User: The target is competence protein ComFB from Bacilli: MAKPILKNVTEEIVLGLVRFLLQSPDYQTFCDCDDCQMTIASEALNNLPTYYVSSNDAREEAFIALKAPEQLEKINKRIITAIHTAGKKTNHKN

The starting nanobody, numbered sequentially along its chain, is: EVQLLESGGGEVQPGGSLRLSCAASGFTFSNYPMSWYRQAPGKQREWVSTIKVLGFIFYAESVKGRFTISRDNAKNTLYLQMSSLRAEDTAVYYCAKKEVLEGSELFEDKVYWGQGTLVTVKP

Here is the predicted structure of the unmutated complex.
């Protein structure tokens, strides 16, 4: 028997997108260490609906749904806001 | 293929200084942010400092004001100048290049590490 899973697919997508955006040219003035990534992701996730799933099939369906252009645009907007609010508060700036 | 080779570690008294170097090859060095990490015995690897492509620099709070990261793109070399060293700075120091890869489900990190160089600050 496979072990049961419980995953928030919104969290998985947000973490991946935070990593991607912080490496991009537009966000060179923001720290991208692990702590800063978690701070930004936490802020974004507290302003996004959860998408919990309990199977691998449901996880795949959730990824498809959340990667739809309208959903990705909502997620991106929240992450960008979180970068400019929570990301600016870090003490890592030189 | 990406290769990172750290050097410059050694033993030093508290308050002393060391300069670490990381020779990089196998990629266009100037196009990537570069980082230093460290790992003390029995602890998780922790981030120390990052220098980004456009020259923006970030430090962990524990090293701010004591360590200086720099890079020489002509020599493909990353540096960490460490001063006012404390016993707590004893660790293996790693040069790191992070690459974010687009996967089928998520953006994934690929991290390239050097072998590390040991810094020992005597008690």
């Amino acid at each position: 028997m496979a072990k049961p899973i419980l995953k928030n697919v919104t969290e998985e997508i947000v973490l991946g997108l935070v990593r991607f955006l912080l490496q991009s040219p537009d966000y060179q003035t923001f720290c991208d260490c692990d702590d800063c990534q978690m701070t930004i992701a936490s802020e974004a996730l507290n302003n996004l609906p959860t998408y919990y799933v309990s199977s691998n099939d449901a996880r795949e369906e959730a990824f498809i749904a959340l990667k739809a252009p309208e959903q990705l645009e909502k997620i991106n907007k929240r992450i960008i806001t979180a970068i400019h609010t929570a990301g600016k508060k870090t003490n890592h700036k030189n | 293929e990406v290769q990172l080779l750290e050097s410059g570690g050694g033993e030093v008294q508290p308050g002393g200084s060391l300069r670490l170097s990381c020779a990089a090859s196998g990629f266009t060095f100037s196009n990537y942010p570069m980082s230093w990490y460290r790992q003390a015995p029995g602890k998780q690897r922790e981030w120390v400092s990052t220098i980004k492509v456009l020259g923006f620099i970030f430090y962990a709070e524990s090293v701010k004001g004591r360590f200086t990261i720099s890079r020489d793109n002509a020599k493909n070399t990353l540096y960490l100048q460490m001063s006012s060293l404390r016993a707590e700075d004893t660790a293996v120091y790693y040069c790191a290049k992070k690459e974010v890869l687009e996967g089928s489900e998520l953006f994934e990190d690929k991290v390239y590490w050097g072998q590390g160089t040991l810094v020992t600050v005597k008690p």

Advisor: All structures and binding effects discussed here are computed predictions, not measurements.

User: What does p.Ile57Thr do to the nanobody?

Advisor: It is predicted to bind better. In CDR2, Ile57 only grazes the target's His92, Lys93 and Asn94, whereas threonine hydrogen-bonds to Asn94. A small polar side chain probably suits this polar tail. This candidate becomes the baseline.

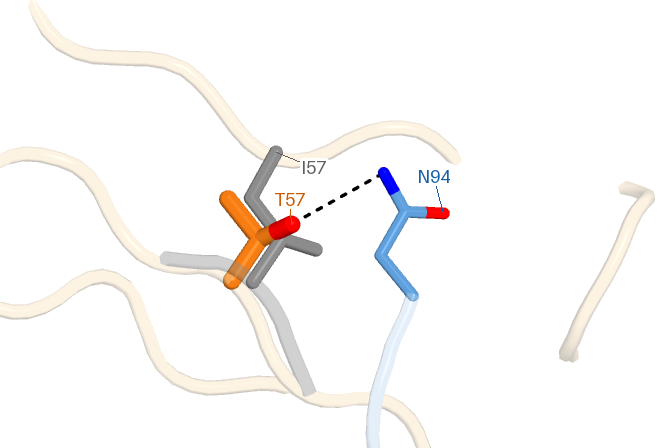
The p.Ile57Thr mutation beside target Asn94, with the old side chain gray, the new one orange and the target blue. Here and below, any dashes link polar atoms that lie close in one sampled model; some don't hold up in repeat predictions, and the text doesn't count them.

User: How does p.Phe56Asn fare?

Advisor: It is far inferior by the score. Phe56 in CDR2 rests against the target's Gln28 and Thr29, and with asparagine no reliable binding pose emerges. The smaller amide likely cannot replace the ring's broad packing surface.

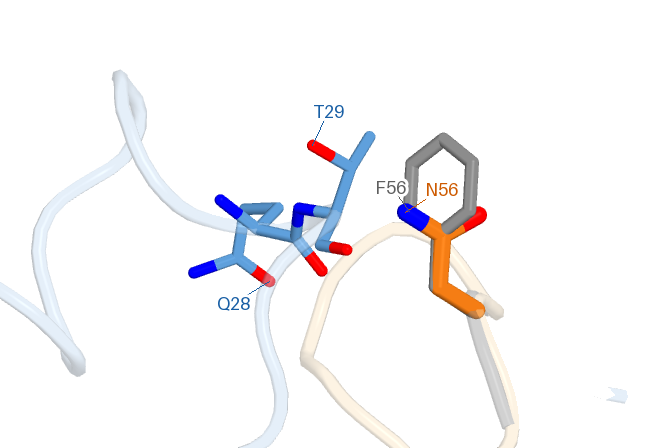
The p.Phe56Asn mutation overlaid on the baseline pose, with target Gln28 and Thr29.

User: And p.Leu54Asn?

Advisor: This candidate is predicted to bind much worse. Leu54 in CDR2 lies against the target's Gln28 and hydrogen-bonds to it through its own backbone. The mutant cannot be placed with confidence. Since asparagine could make the same backbone bond, lost packing or an altered loop shape seems the likelier cause.

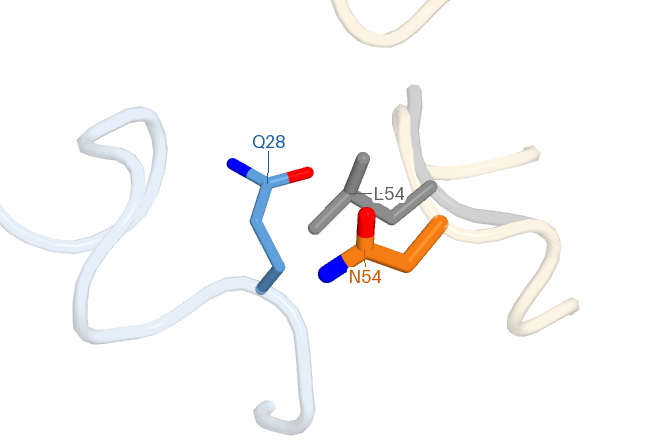
The p.Leu54Asn mutation beside target Gln28.

User: What about p.Lys52Ser?

Advisor: By the score, it is far inferior. Lys52 in CDR2 hydrogen-bonds to the target backbone at Leu22, Tyr27 and Phe30 while touching Gln28 and Asp32. Serine is presumably too short to reach those backbone groups, and the candidate has no dependable pose.

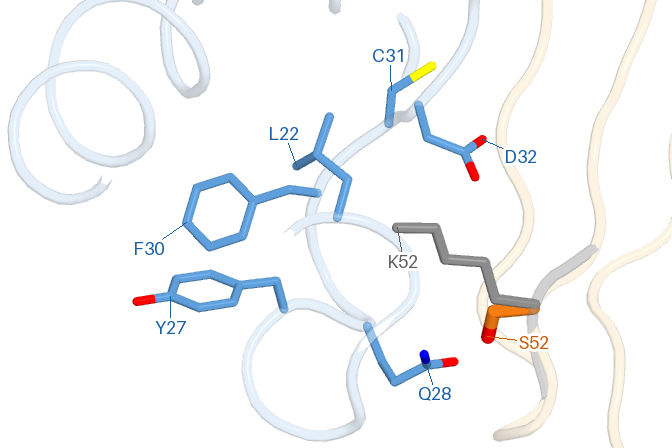
The p.Lys52Ser mutation overlaid on the baseline pose, with target Leu22, Tyr27, Phe30 and their neighbours.

User: What happens with p.Tyr59Arg?

Advisor: Predicted binding is about the same. Either residue at this CDR2 position pairs backbone to backbone with the target's His92 and leans on Asn94. Arginine adds hydrogen bonds to the backbone of His92 and Lys93, but the nanobody's Lys64 loses contacts with those same residues, so the effects may cancel. The baseline keeps Tyr59.

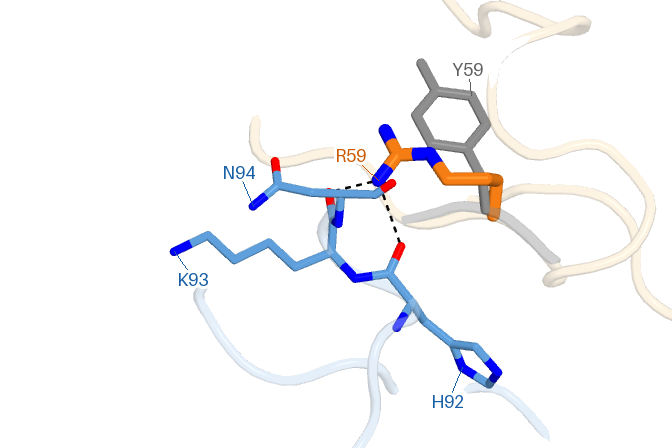
The p.Tyr59Arg mutation with target His92, Lys93 and Asn94.

User: How about p.Lys110Ile?

Advisor: It is predicted to bind far worse. Lys110 in CDR3 has no consistent contact with the target, yet the mutant lacks a trustworthy pose. The contacts do not explain this, though an effect on the loop's shape is possible.

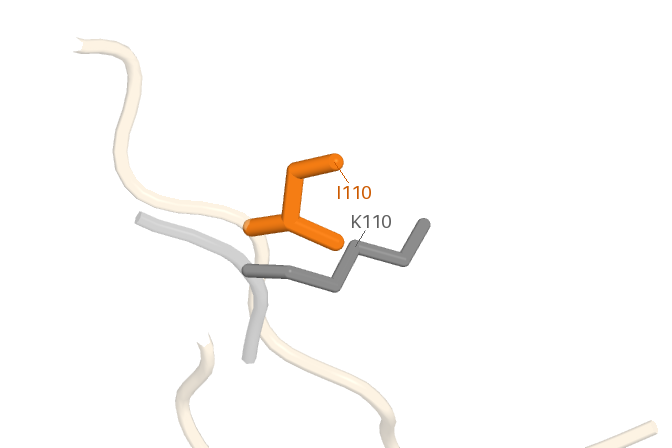
The p.Lys110Ile mutation, with no target residue near enough to draw.

User: What does p.Phe58Val give?

Advisor: A candidate far inferior by the score. Phe58 in CDR2 touches two stretches of the target at once: Thr29, Phe30 and Cys31 in a loop, and His92 and Lys93 in the tail. Valine gives no convincing pose, perhaps because it cannot span both as a flat ring does.

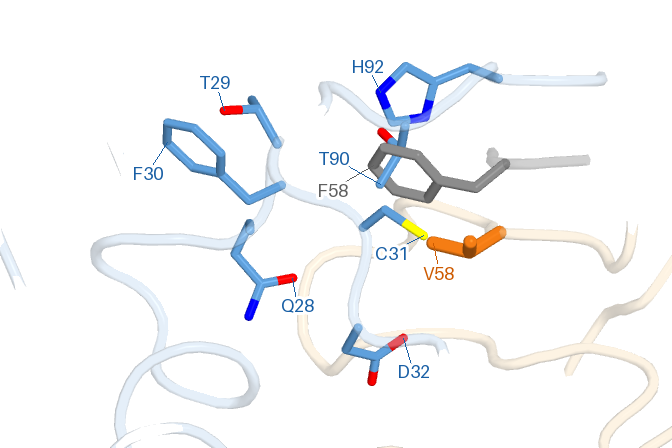
The p.Phe58Val mutation with target Gln28 through Asp32, Thr90 and His92.

User: And p.Phe58Tyr?

Advisor: This too is predicted to bind much worse. Tyrosine keeps the ring, but the nanobody's placement becomes uncertain. The site between the target's loop and tail may have no room, or no bonding partner, for the added hydroxyl.

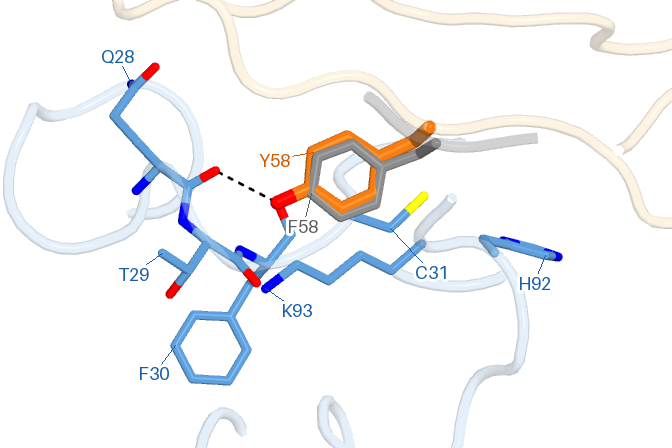
The p.Phe58Tyr mutation with target Gln28 through Cys31, His92 and Lys93.

User: How does p.Phe107Ile compare with the baseline?

Advisor: It is greatly inferior by the score. Phe107 in CDR3 lies on a target helix at Gly16, Leu17 and Phe20. Glycine has no side chain, which plausibly leaves a shallow hollow better suited to a ring than to branched isoleucine. No reliable complex is predicted for the mutant.

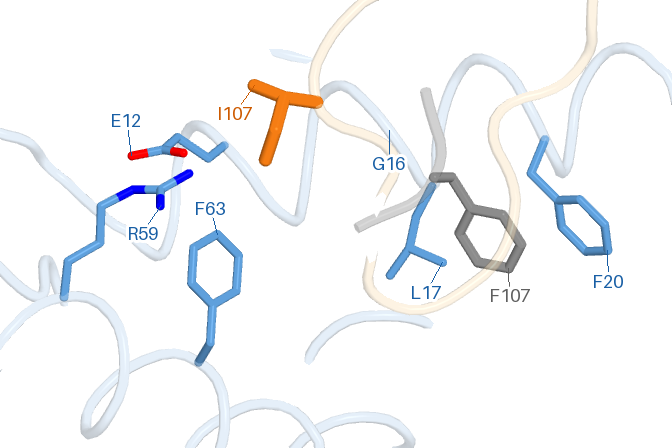
The p.Phe107Ile mutation overlaid on the baseline pose, with target residues including Gly16, Leu17 and Phe20.

User: What about p.Lys52Asn/p.Phe56Thr?

Advisor: The pair is predicted to bind far worse. It removes both the lysine that bonds to the target backbone and the ring that covers target Gln28 and Thr29, leaving the pose unresolved. Either loss could be responsible, and this candidate cannot separate them.

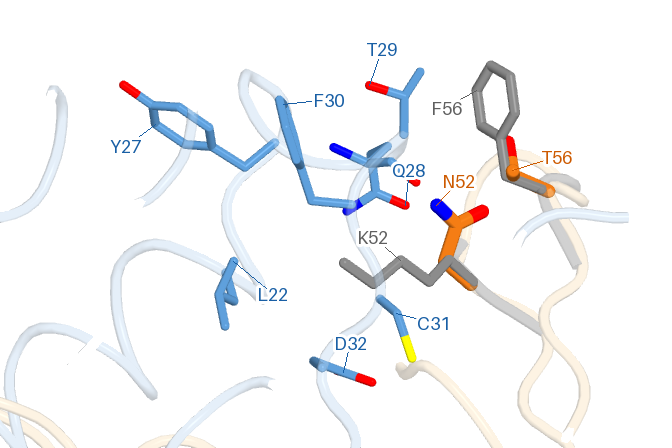
The p.Lys52Asn/p.Phe56Thr mutations overlaid on the baseline pose, with target Leu22 and Tyr27 through Asp32.

User: What is the result for p.Phe58Met?

Advisor: It is far inferior by the score. Methionine is hydrophobic and fairly large, yet yields no credible pose. Packing against the target's loop and tail apparently takes a particular shape as well as a nonpolar surface.

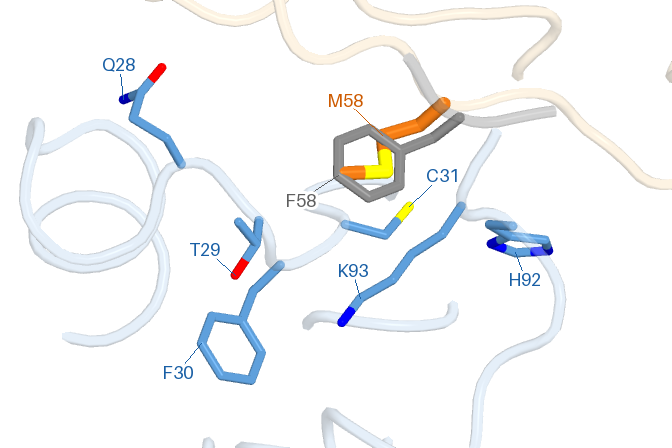
The p.Phe58Met mutation with target Gln28 through Cys31, His92 and Lys93.

User: And p.Phe58His?

Advisor: Again the candidate is predicted to bind much worse, with no clear placement. Histidine is flat but smaller and more polar. Together with valine, tyrosine and methionine, it suggests that this site favors a ring that is entirely nonpolar.

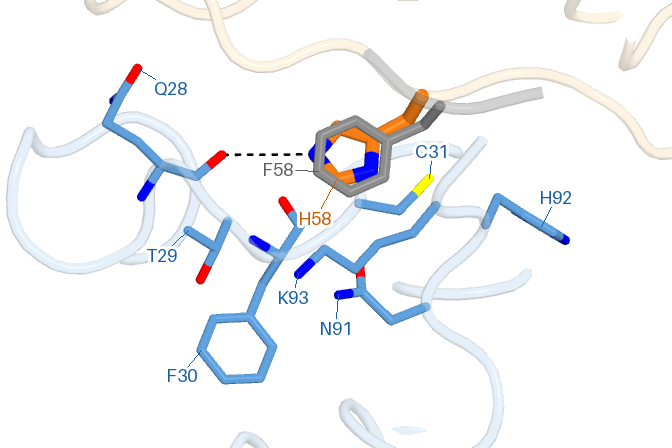
The p.Phe58His mutation with target Gln28 through Cys31 and Asn91 through Lys93.

User: What does p.Lys98Leu do?

Advisor: It makes the nanobody far inferior by the score. Lys98 in CDR3 forms a salt bridge with the target's Asp34. Leucine offers that acidic spot neither charge nor a side-chain hydrogen bond, which may be why no firm pose appears.

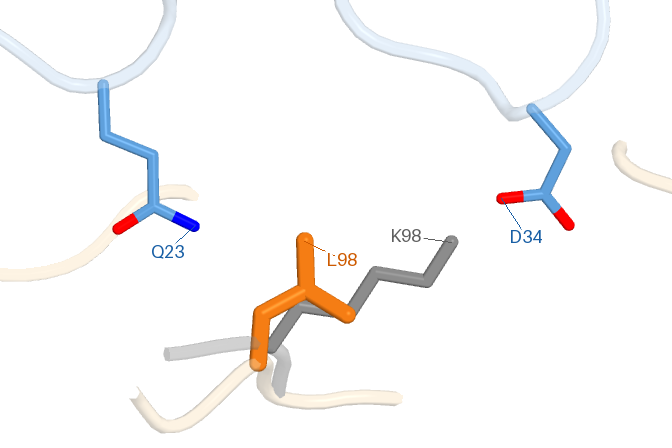
The p.Lys98Leu mutation overlaid on the baseline pose, with target Gln23 and Asp34.

User: How about p.Lys52Leu?

Advisor: It is predicted to bind far worse, and its position on the target is uncertain. Leucine has bulk but nothing to replace lysine's bonds to the target backbone. Given the serine result, both reach and the charged tip probably matter. The baseline still carries only p.Ile57Thr.

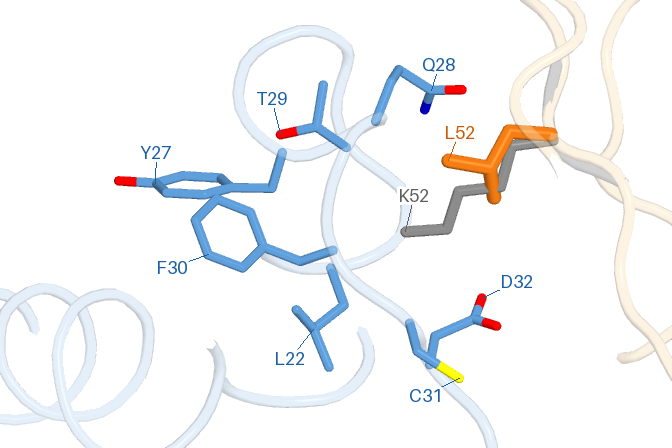
The p.Lys52Leu mutation overlaid on the baseline pose, with target Leu22 and Tyr27 through Asp32.

User: What happens with p.Val53Tyr/p.Asp109Glu?

Advisor: This candidate is superior by the score. In CDR2, Tyr53 keeps valine's backbone hydrogen bond to the target's Gln28 and adds packing against it. In CDR3, Glu109 gives up aspartate's salt bridge with target Arg19, hydrogen-bonds to Gln37 and sits near the like-charged Asp34. The nanobody's Lys98 also trades its bridge with Asp34 for a bond to the target backbone at Asp32.

The new contacts may outweigh the electrostatic costs, but neither mutation can be credited alone. Both enter the baseline.

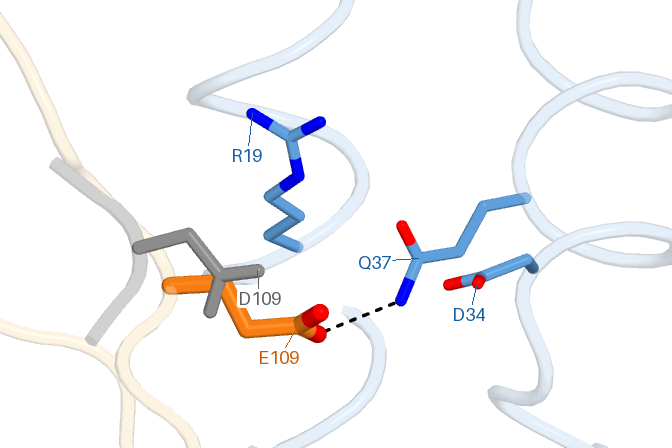
The p.Asp109Glu mutation with target Arg19, Asp34 and Gln37.

User: And p.Glu108Pro?

Advisor: It is predicted to bind better. Glu108 in CDR3 has no lasting target contact, and proline only brushes the target's Arg19, but nearby contacts shift. The backbones of nanobody Leu106 and Phe107 gain hydrogen bonds to Arg19, and its Glu102 settles against target Phe20. Meanwhile, nanobody Glu105 loses its salt bridge with target Arg59, and Leu106 leaves target Ile13.

Proline restricts the backbone, so it may hold CDR3 in a shape that fits the helix. The mutation joins the baseline.

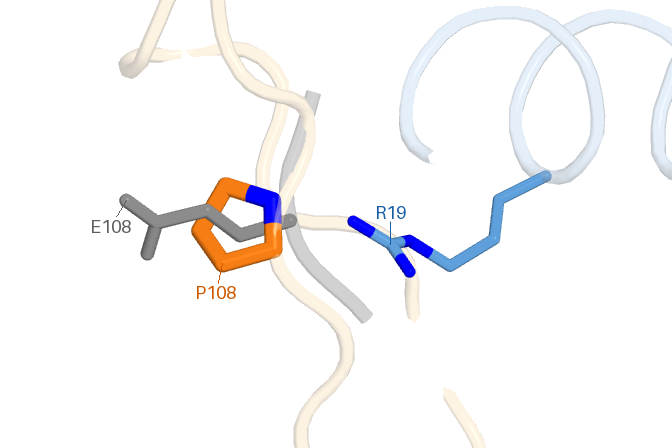
The p.Glu108Pro mutation beside target Arg19.

User: What about p.Tyr59Ala/p.Glu105Gln?

Advisor: It is roughly level by the score. Ala59 preserves the backbone pairing with target His92 and the contact with Asn94. Gln105 touches target Phe63 as glutamate does, and its backbone bonds to target Lys67. The nanobody's Thr57 gains a backbone pairing with Asn94, while its Lys64 stops touching His92. Neither original side chain seems essential, although opposing effects could be hidden in the pair. The baseline is unchanged.

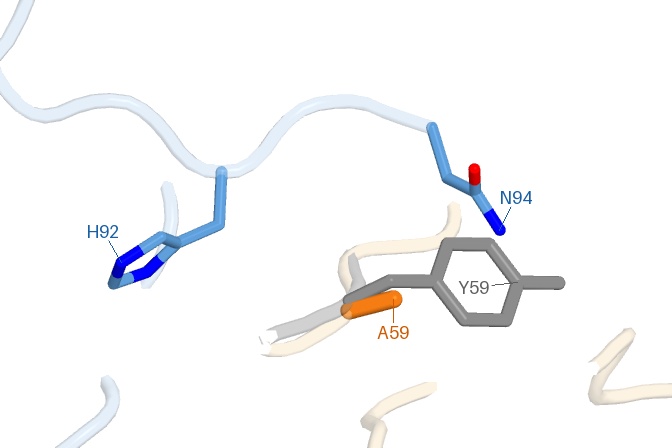
The p.Tyr59Ala mutation with target His92 and Asn94.

User: Which design is best overall?

Advisor: The one carrying p.Val53Tyr/p.Ile57Thr/p.Glu108Pro/p.Asp109Glu. It is predicted to bind far better than the start, with moderate confidence in its modelled interface.

Its sequence is: EVQLLESGGGEVQPGGSLRLSCAASGFTFSNYPMSWYRQAPGKQREWVSTIKYLGFTFYAESVKGRFTISRDNAKNTLYLQMSSLRAEDTAVYYCAKKEVLEGSELFPEKVYWGQGTLVTVKP

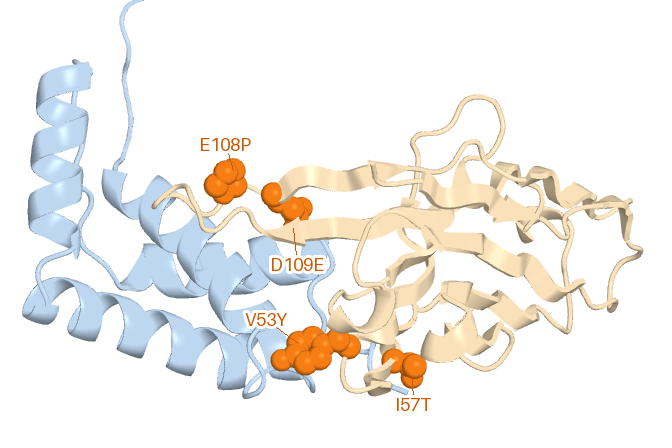
The whole final complex, with the target pale blue, the nanobody pale orange and the side chains that differ from the start as orange spheres.

User: What does this target want from a binder?

Advisor: The predictions favor a CDR2 that grips the target's loop and tail. It uses a long, positive Lys52 to bond to the target backbone, hydrophobic Leu54 and Phe56 for packing, and the nonpolar ring of Phe58 between loop and tail. Small, polar Thr57 suits the tail, while position 59 seems to work mainly through its backbone.

In CDR3, they favor aromatic Phe107 over target Gly16, proline at 108, and a positive Lys98 near target Asp32 and Asp34, where the final model again shows the salt bridge. Nanobody Tyr53 and Glu109 are supported only as a pair.

They argue against replacing any of those three phenylalanines, even with similar residues, putting a small polar residue at 54, or swapping Lys52, Lys98 or Lys110 for an uncharged side chain, even though Lys110 makes no consistent target contact.